Antibody Fv variants against a bacterial polymer-forming cytoskeletal protein

The binder, an antibody Fv, covers a surface made almost entirely of β-strands on a bacterial polymer-forming cytoskeletal protein. Charged and small polar side chains dominate this surface, with a few hydrophobic ones among them. All structures and binding effects described here are computed, not measured.

Target sequence: MAAPEDATESKIGKGSKISGKLNFRGPVKIEGEADGEISGEDVLIANGAVVSARISATRVTIAGVFSGEVTARERVELLATARAQCTISTPSLVLNEGATFDGDCRMPRSKIAA

Starting Fv: VH: QVQLQESGPGLVKPSETLSLTCTVSGFSVSGHGFHWVRQAPGKGLEWLGVINLSGSTHYNTPFTSRLTISVDTSKNQFSLKLSSVTAADTAVYYCARRWIMAFDHWGQGTLVTVSS VL: EIVLTQSPDFQSVTPKEKVTITCRASQSVFYGFHWYQQKPDQSPKLLIKHISTLESGIPSRFSGSGSGTDFTLTINSLEAEDAATYYCQQNYIYSWTFGQGTKLEIK

The two are predicted to dock like this:
Amino acid sequence: MAAPEDATESKIGKGSKISGKLNFRGPVKIEGEADGEISGEDVLIANGAVVSARISATRVTIAGVFSGEVTARERVELLATARAQCTISTPSLVLNEGATFDGDCRMPRSKIAA
Amino acid sequence: QVQLQESGPGLVKPSETLSLTCTVSGFSVSGHGFHWVRQAPGKGLEWLGVINLSGSTHYNTPFTSRLTISVDTSKNQFSLKLSSVTAADTAVYYCARRWIMAFDHWGQGTLVTVSS
Amino acid sequence: EIVLTQSPDFQSVTPKEKVTITCRASQSVFYGFHWYQQKPDQSPKLLIKHISTLESGIPSRFSGSGSGTDFTLTINSLEAEDAATYYCQQNYIYSWTFGQGTKLEIK
């Protein structure tokens, strides 16, 4: 039986405010406020977070407020609580019922076939 | 603690280039997006353009041919150049910091008069 | 691209009364909607960000609301120091625009 996963995860906690070029080598969960540029692998914008950024990552999951640009090599998913006004470039976009999205999406072919 | 201060000539001749500098203290210019906004006497606020932390710029459409915004990280400053000015460019010029989509800090403004 | 139209352009107001200023956008605006106060001979000051969130240090008599294309700034129980010009602002990717302003004066 597996224990809860991944003992190492970067986290920008609720109430935190951060700005700049943020580079993460592992999963990151953003619960606070962030502005700038974010590079990573798995980026989660949690419910209650407010992020205004250019994001470049493998997978991006949005449950909070997002404005800006997202380039995801594999997937962008907007959860039911998401409120996003942005441009998206990703081979796979998932919009859950309840999510708000206003913007453009381009779906280029992935290196891993779509 | 965070402060922005505009500086530059208060008087510019028509057809010349208006050049302003915003000096930033209390934080690094490389960590934020910065905007220029102007206000002609008795008029409203007009957004001019932005330089983002990546160095990319975006200008309001009427100014795309005349406006250049740049940054000097070694001096913690960013600058505006507006070429071929006319009396219509007479205004108070503000620099502003963007934080999560809003302009949370503004300079005190500097009046630039274009005398014909 | 997105035009913001404020109403009214000017209002003469009595202290202690409720004041409502509206801003209509030519297209839907989401979270990137803000209000600024500008007193005579001063730079603008952020009042309300993200539609309804008061900036730190702003009195609770100020409130913001709205969605889609229709937004409202409300001043509950106006004070004399609130005489100023108020601007709405939107930002959608690479486009920042202001409303034309609403000037409040004390009767």

Numbering is sequential along each chain, and binder residues are labelled heavy or light. Each step is compared with the parent, the best design up to that point.

The first step makes heavy H32→Q/R98→K, replacing residues that graze target S19 and D35, respectively. Compared with the parent, the pair is predicted to reduce affinity. The variant cannot be placed reliably on the target, and neither substitution can be singled out as the cause.

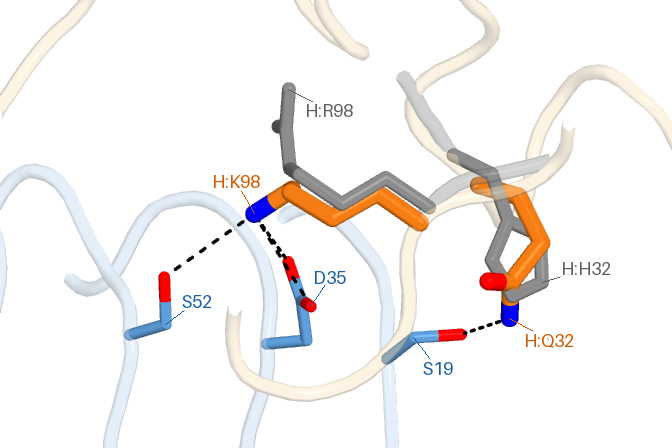
Heavy H32→Q/R98→K near target S19, D35 and S52, with old side chains gray, new ones orange and target residues blue. Dashes in these pictures mark polar contacts in a single prediction; the discussion ignores those that don't recur across predictions.

Light F30→D replaces a CDR-L1 ring that lies against target Q85, T100 and D102. With this substitution, the binder is expected to hold the target far less firmly. No dependable bound structure emerges, but aspartate probably gives up the ring's packing while bringing a like charge toward target D102.

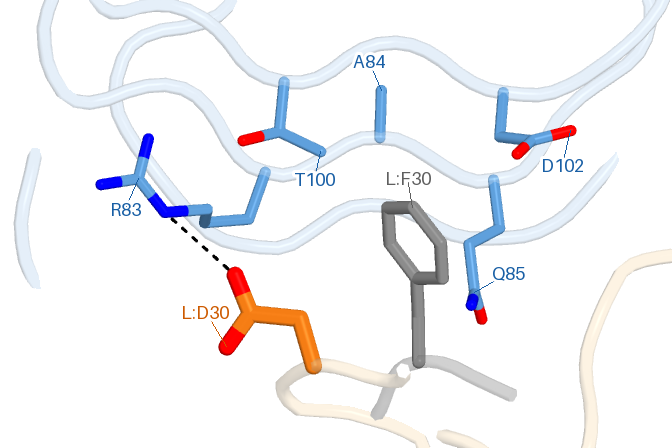
Light F30→D with target R83, A84, Q85, T100 and D102.

Light Y94→A shortens a CDR-L3 residue that hydrogen-bonds to target R54 and E69 and rests against the latter. The computed result is a loss in affinity. The new geometry is uncertain, though a methyl group presumably cannot replace either the ring or its hydroxyl.

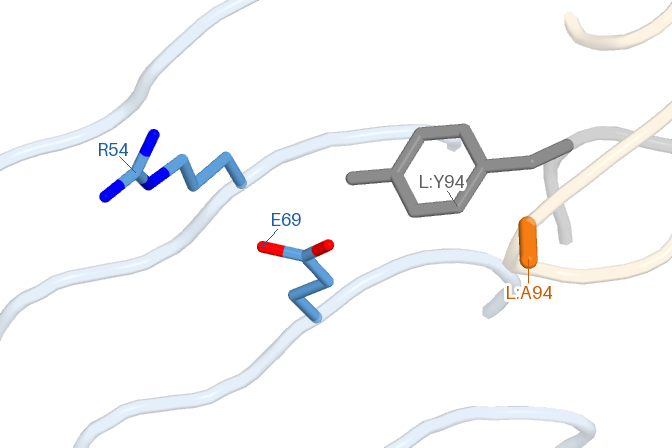
Light Y94→A with target R54 and E69.

Heavy G31→N adds a side chain in CDR-H1, where the glycine backbone hydrogen-bonds to target S19. The predicted effect on binding is favorable, and the variant becomes the parent. Asparagine keeps the same backbone bond, so the contacts do not explain the gain. One possibility is that it steadies a loop that glycine leaves flexible.

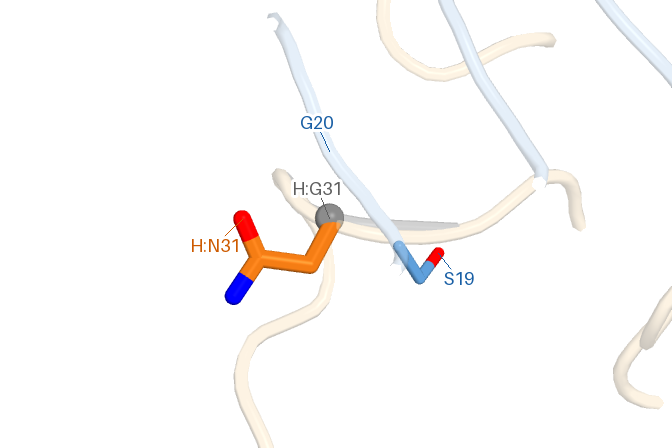
Heavy G31→N with target S19 and G20.

Heavy I100→S alters a CDR-H3 residue that nestles among target E33, A34, D35 and V50 and makes a backbone hydrogen bond to D35. The substitution is predicted to reduce affinity sharply. The variant has no reliable placement, and the small, polar serine likely leaves unfilled the space that isoleucine occupies.

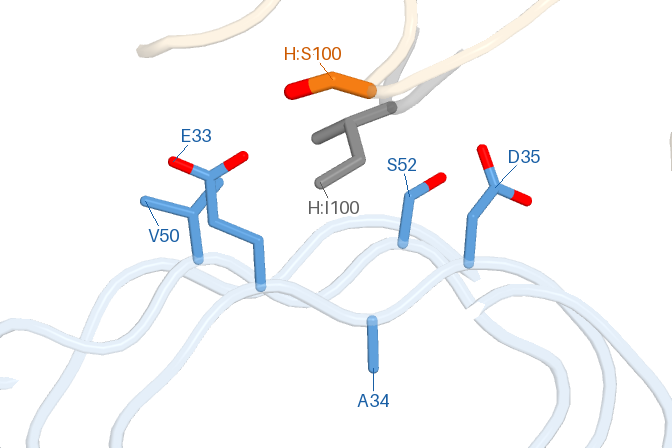
Heavy I100→S, laid onto the parent's pose, with target E33, A34, D35, V50 and S52.

Light Y31→V replaces a CDR-L1 tyrosine that contacts target V50 and V65. With valine, the modelled binder holds the target more firmly, and the substitution is carried forward. Valine touches only target V65, while neighboring light F30 gains contact with target F101. The smaller side chain may let the loop settle differently in this parent.

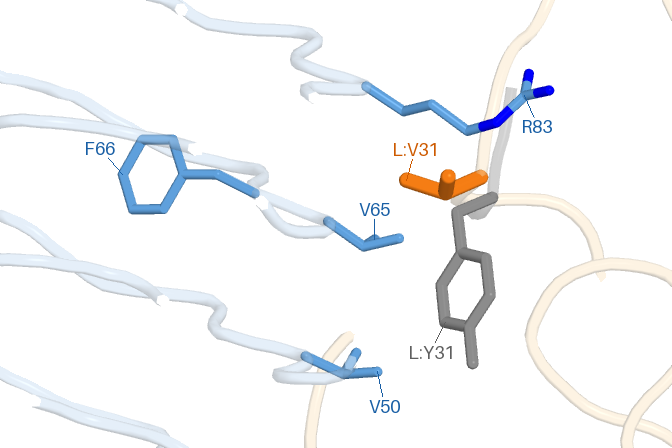
Light Y31→V with target V50, V65, F66 and R83.

Heavy S54→R/I100→Y changes a CDR-H2 serine at the edge of target K21 and E37, along with the isoleucine seated on target E33 to D35 and V50. The prediction is a large loss in affinity. The bound arrangement is unresolved. Tyrosine may be too bulky for the isoleucine's site, although the arginine could also contribute.

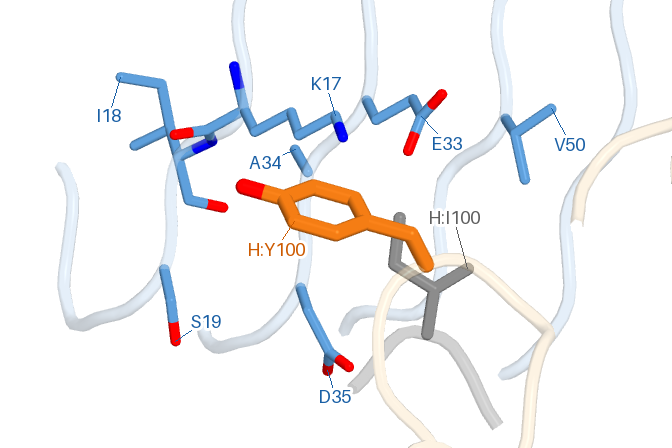
Heavy I100→Y with target K17, I18, S19, E33, A34, D35 and V50.

Heavy S54→Y changes only that serine, which brushes target K21 and E37. Its computed effect on binding is unfavorable. The tyrosine reaches target R54, a new contact that does not account for the loss. Fitting a large side chain here may cost more than the contact returns.

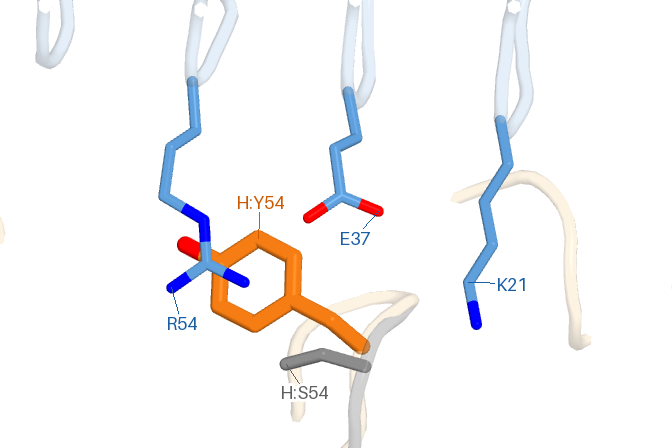
Heavy S54→Y with target K21, E37 and R54.

Heavy F34→L alters a CDR-H1 residue with no consistent target contact. It is predicted to leave affinity about the same, and the parent is retained. Leucine also stays clear of the target, which probably explains the indifference, although heavy S54 picks up a backbone hydrogen bond to target E37.

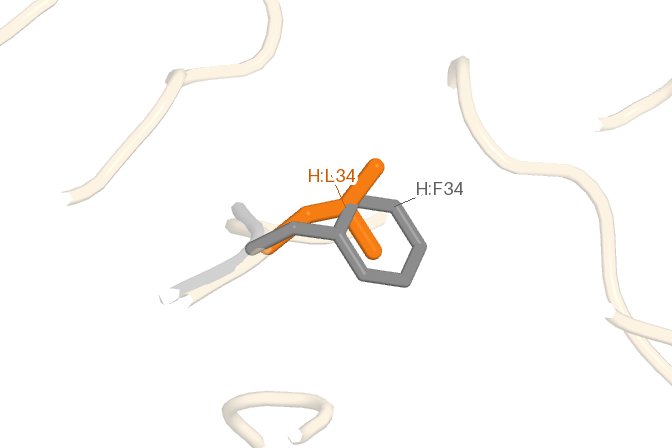
Heavy F34→L, with no target residue close enough to be drawn.

Heavy N31→H/L53→D replaces an asparagine that in this parent only skims target S19 and G20, and a CDR-H2 leucine that covers target G20, K21 and G36. With both changes, the binder is expected to hold the target much less firmly. No trustworthy complex results. Glycines expose backbone that a leucine can cover, whereas aspartate would be costly to bury there, near target E37. That is a plausible cause, but the histidine's share is unknown.

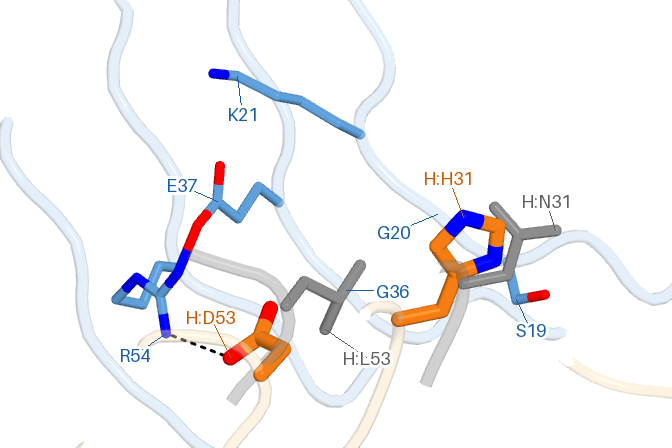
Heavy N31→H/L53→D with target S19, G20, K21, G36, E37 and R54.

Heavy R98→E/W99→R changes two CDR-H3 residues, an arginine lightly touching target D35 and a tryptophan spanning target K17, I18, S19, E33 and D35. The computed outcome is a large loss in affinity. Without a settled structure, two explanations remain open: glutamate may repel target D35, and the incoming arginine may fail to match the broad indole surface.

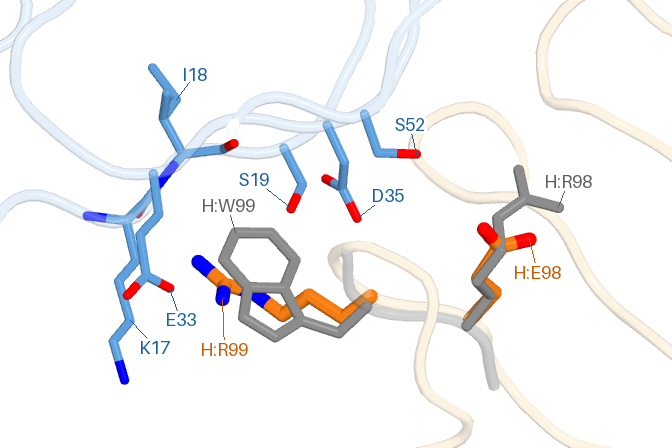
Heavy R98→E/W99→R with target K17, I18, S19, E33, D35 and S52.

Heavy W99→R/I100→K puts positive charges in place of the pair that covers target K17 to S19, E33 to D35 and V50. The predicted effect is strongly unfavorable. New contacts cannot be assigned with confidence. Although target E33 and D35 are acidic, opposite charge apparently does not make up for hydrophobic fit.

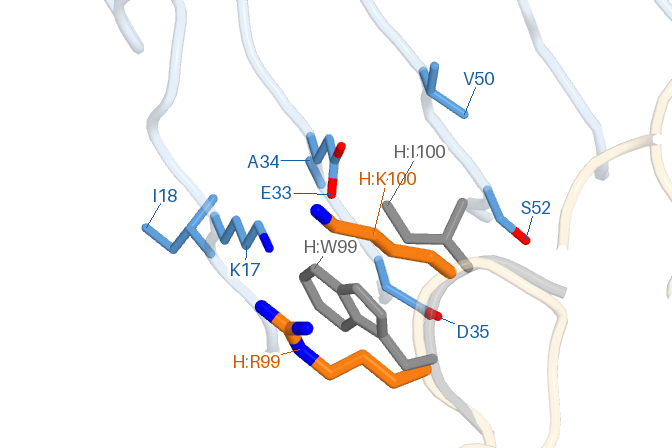
Heavy W99→R/I100→K, laid onto the parent's pose, with target K17, I18, E33, A34, D35, V50 and S52.

Heavy F34→L/light V29→F combines a position away from the target with a CDR-L1 valine that grazes target Q85. The pair is predicted to enhance affinity, and both substitutions enter the parent. Neither new residue changes its own contacts. However, heavy L53 and S54 gain backbone hydrogen bonds to target K21 and E37, respectively, and light V31 now meets target Q85. Because heavy F34→L alone is neutral, the phenylalanine likely drives the gain, perhaps by adjusting its loop, though it may need the leucine alongside it.

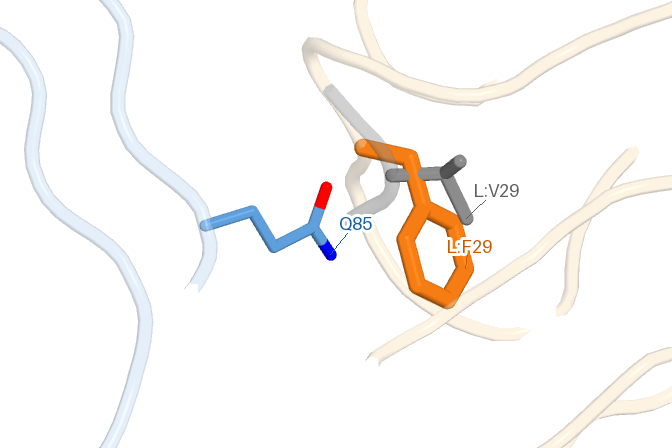
Light V29→F with target Q85.

Heavy H32→N replaces a CDR-H1 histidine that now rests on target S19. With asparagine, the modelled binder holds the target less firmly. The new residue scarcely reaches that serine, and heavy N31 loses its backbone bond to it, while light Y92 gains a hydrogen bond to target D102. The histidine ring probably helps keep CDR-H1 against the strand.

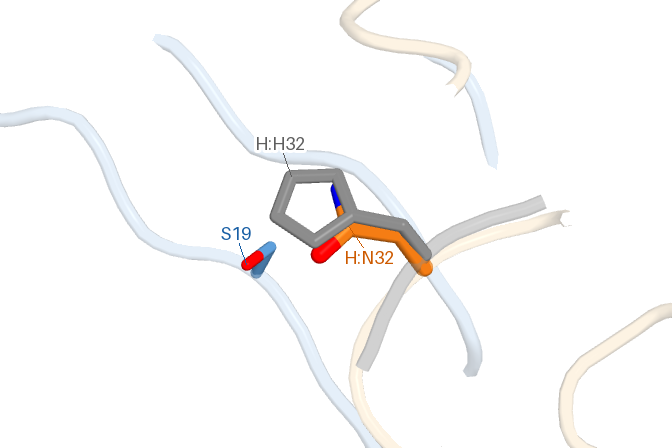
Heavy H32→N with target S19.

Light V31→Y restores the starting tyrosine where valine touches target V65 and Q85. The prediction is essentially no change in affinity, so valine stays. Tyrosine contacts target V50 and V65, and target D102 trades its packing with light F30 for a hydrogen bond from light Y92. These shifts may cancel, and valine's earlier advantage seems to depend on the surrounding residues.

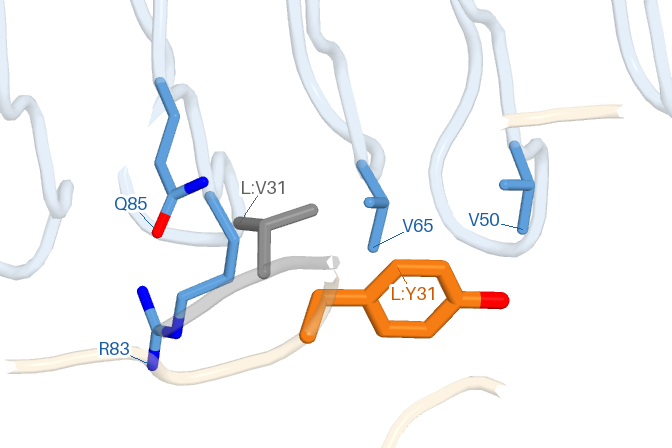
Light V31→Y with target V50, V65, R83 and Q85.

Heavy I100→T introduces a smaller, polar branched residue where isoleucine contacts target E33, A34 and V50 and bonds through the backbone to target D35. The computed effect is strongly unfavorable. Threonine keeps the backbone bond and both touches and hydrogen-bonds to target E33, but loses A34 and V50. Heavy H32, L53 and W99 also lose contacts. A new salt bridge from light K49 to target E33 and a bond from light Y92 to target D102 do not compensate, suggesting that nonpolar packing here seats the surrounding loops.

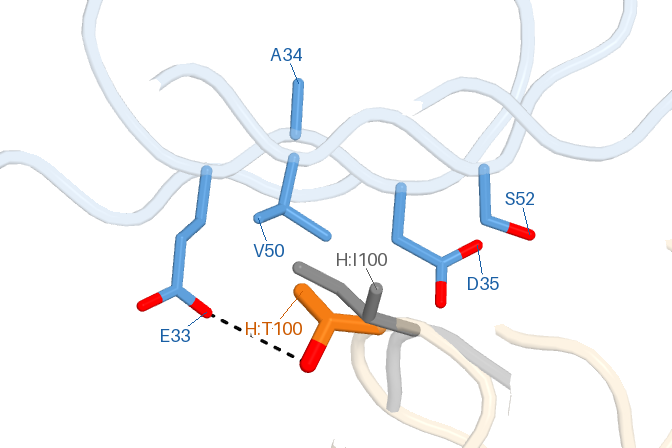
Heavy I100→T with target E33, A34, D35, V50 and S52.

Heavy W99→K changes only the tryptophan lying across target K17, I18, S19, E33 and D35. It is predicted to reduce affinity greatly. The variant finds no well-defined position on the target. A thin, flexible lysine probably cannot cover both strands as the indole does, and it may be repelled by target K17.

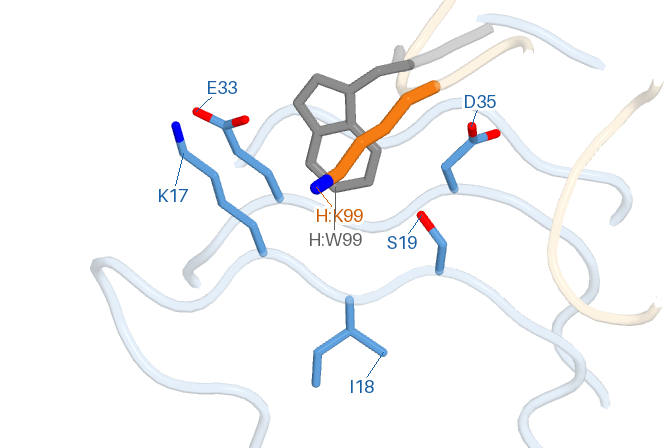
Heavy W99→K with target K17, I18, S19, E33 and D35.

Light F29→S/V31→S replaces a phenylalanine in marginal contact with target Q85 and a valine lying against target V65 and Q85. With the two serines, the binder is expected to hold the target far less firmly. Light S29 still grazes target Q85, and light S31 hydrogen-bonds to it but leaves target V65. Light Y92 and I93 gain contacts with target D102 and Q85, respectively. Lost hydrophobic bulk in CDR-L1 likely outweighs these additions, though the two substitutions cannot be separated.

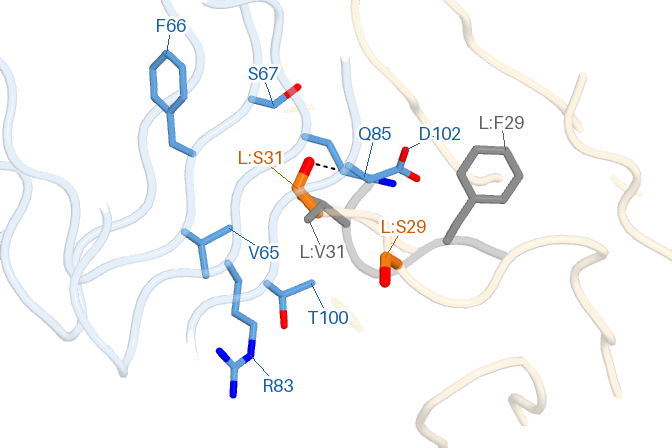
Light F29→S/V31→S with target V65, F66, S67, R83, Q85, T100 and D102.

The best design overall carries heavy G31→N/F34→L and light V29→F/Y31→V. Its predicted binding is far better than that of the starting Fv, and its modelled interface is moderately confident.

Final Fv: VH: QVQLQESGPGLVKPSETLSLTCTVSGFSVSNHGLHWVRQAPGKGLEWLGVINLSGSTHYNTPFTSRLTISVDTSKNQFSLKLSSVTAADTAVYYCARRWIMAFDHWGQGTLVTVSS VL: EIVLTQSPDFQSVTPKEKVTITCRASQSFFVGFHWYQQKPDQSPKLLIKHISTLESGIPSRFSGSGSGTDFTLTINSLEAEDAATYYCQQNYIYSWTFGQGTKLEIK

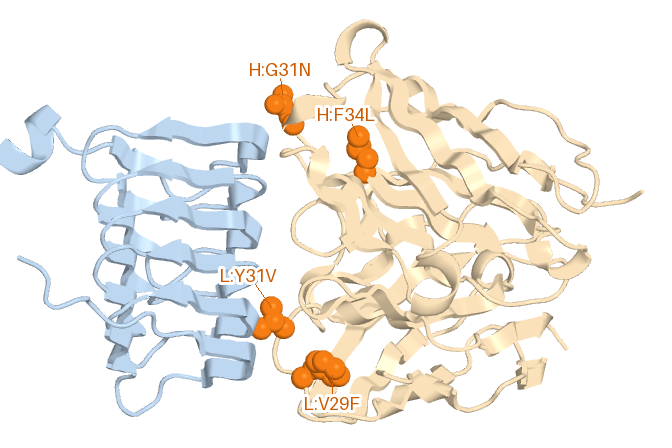
The whole final complex, with the target pale blue, the binder pale orange and side chains that differ from the start as orange spheres.

Against this target, the predictions favor hydrophobic and aromatic side chains laid across largely polar strands. Heavy W99 and I100 form the core, with a broad ring over target K17 to S19 and a branched nonpolar residue against target A34 and V50. The light chain contributes an aromatic F30 over target T100 and D102, and a hydrogen-bonding Y94 at target E69. Histidine is preferred at heavy position 32 and asparagine over glycine at heavy 31, both beside target S19. Leucine at heavy 53 appears to suit the target's glycines, though that evidence comes from a paired change. Light position 29 favors phenylalanine, at least alongside heavy L34, and in that setting light 31 accepts valine or tyrosine.

The predictions argue against charged or small polar replacements in the core, an acid at light 30, serines at both light 29 and 31, and a bulky residue at heavy 54. Where packing is traded for new hydrogen bonds or salt bridges at heavy 100 or light 29 and 31, they favor keeping the packing.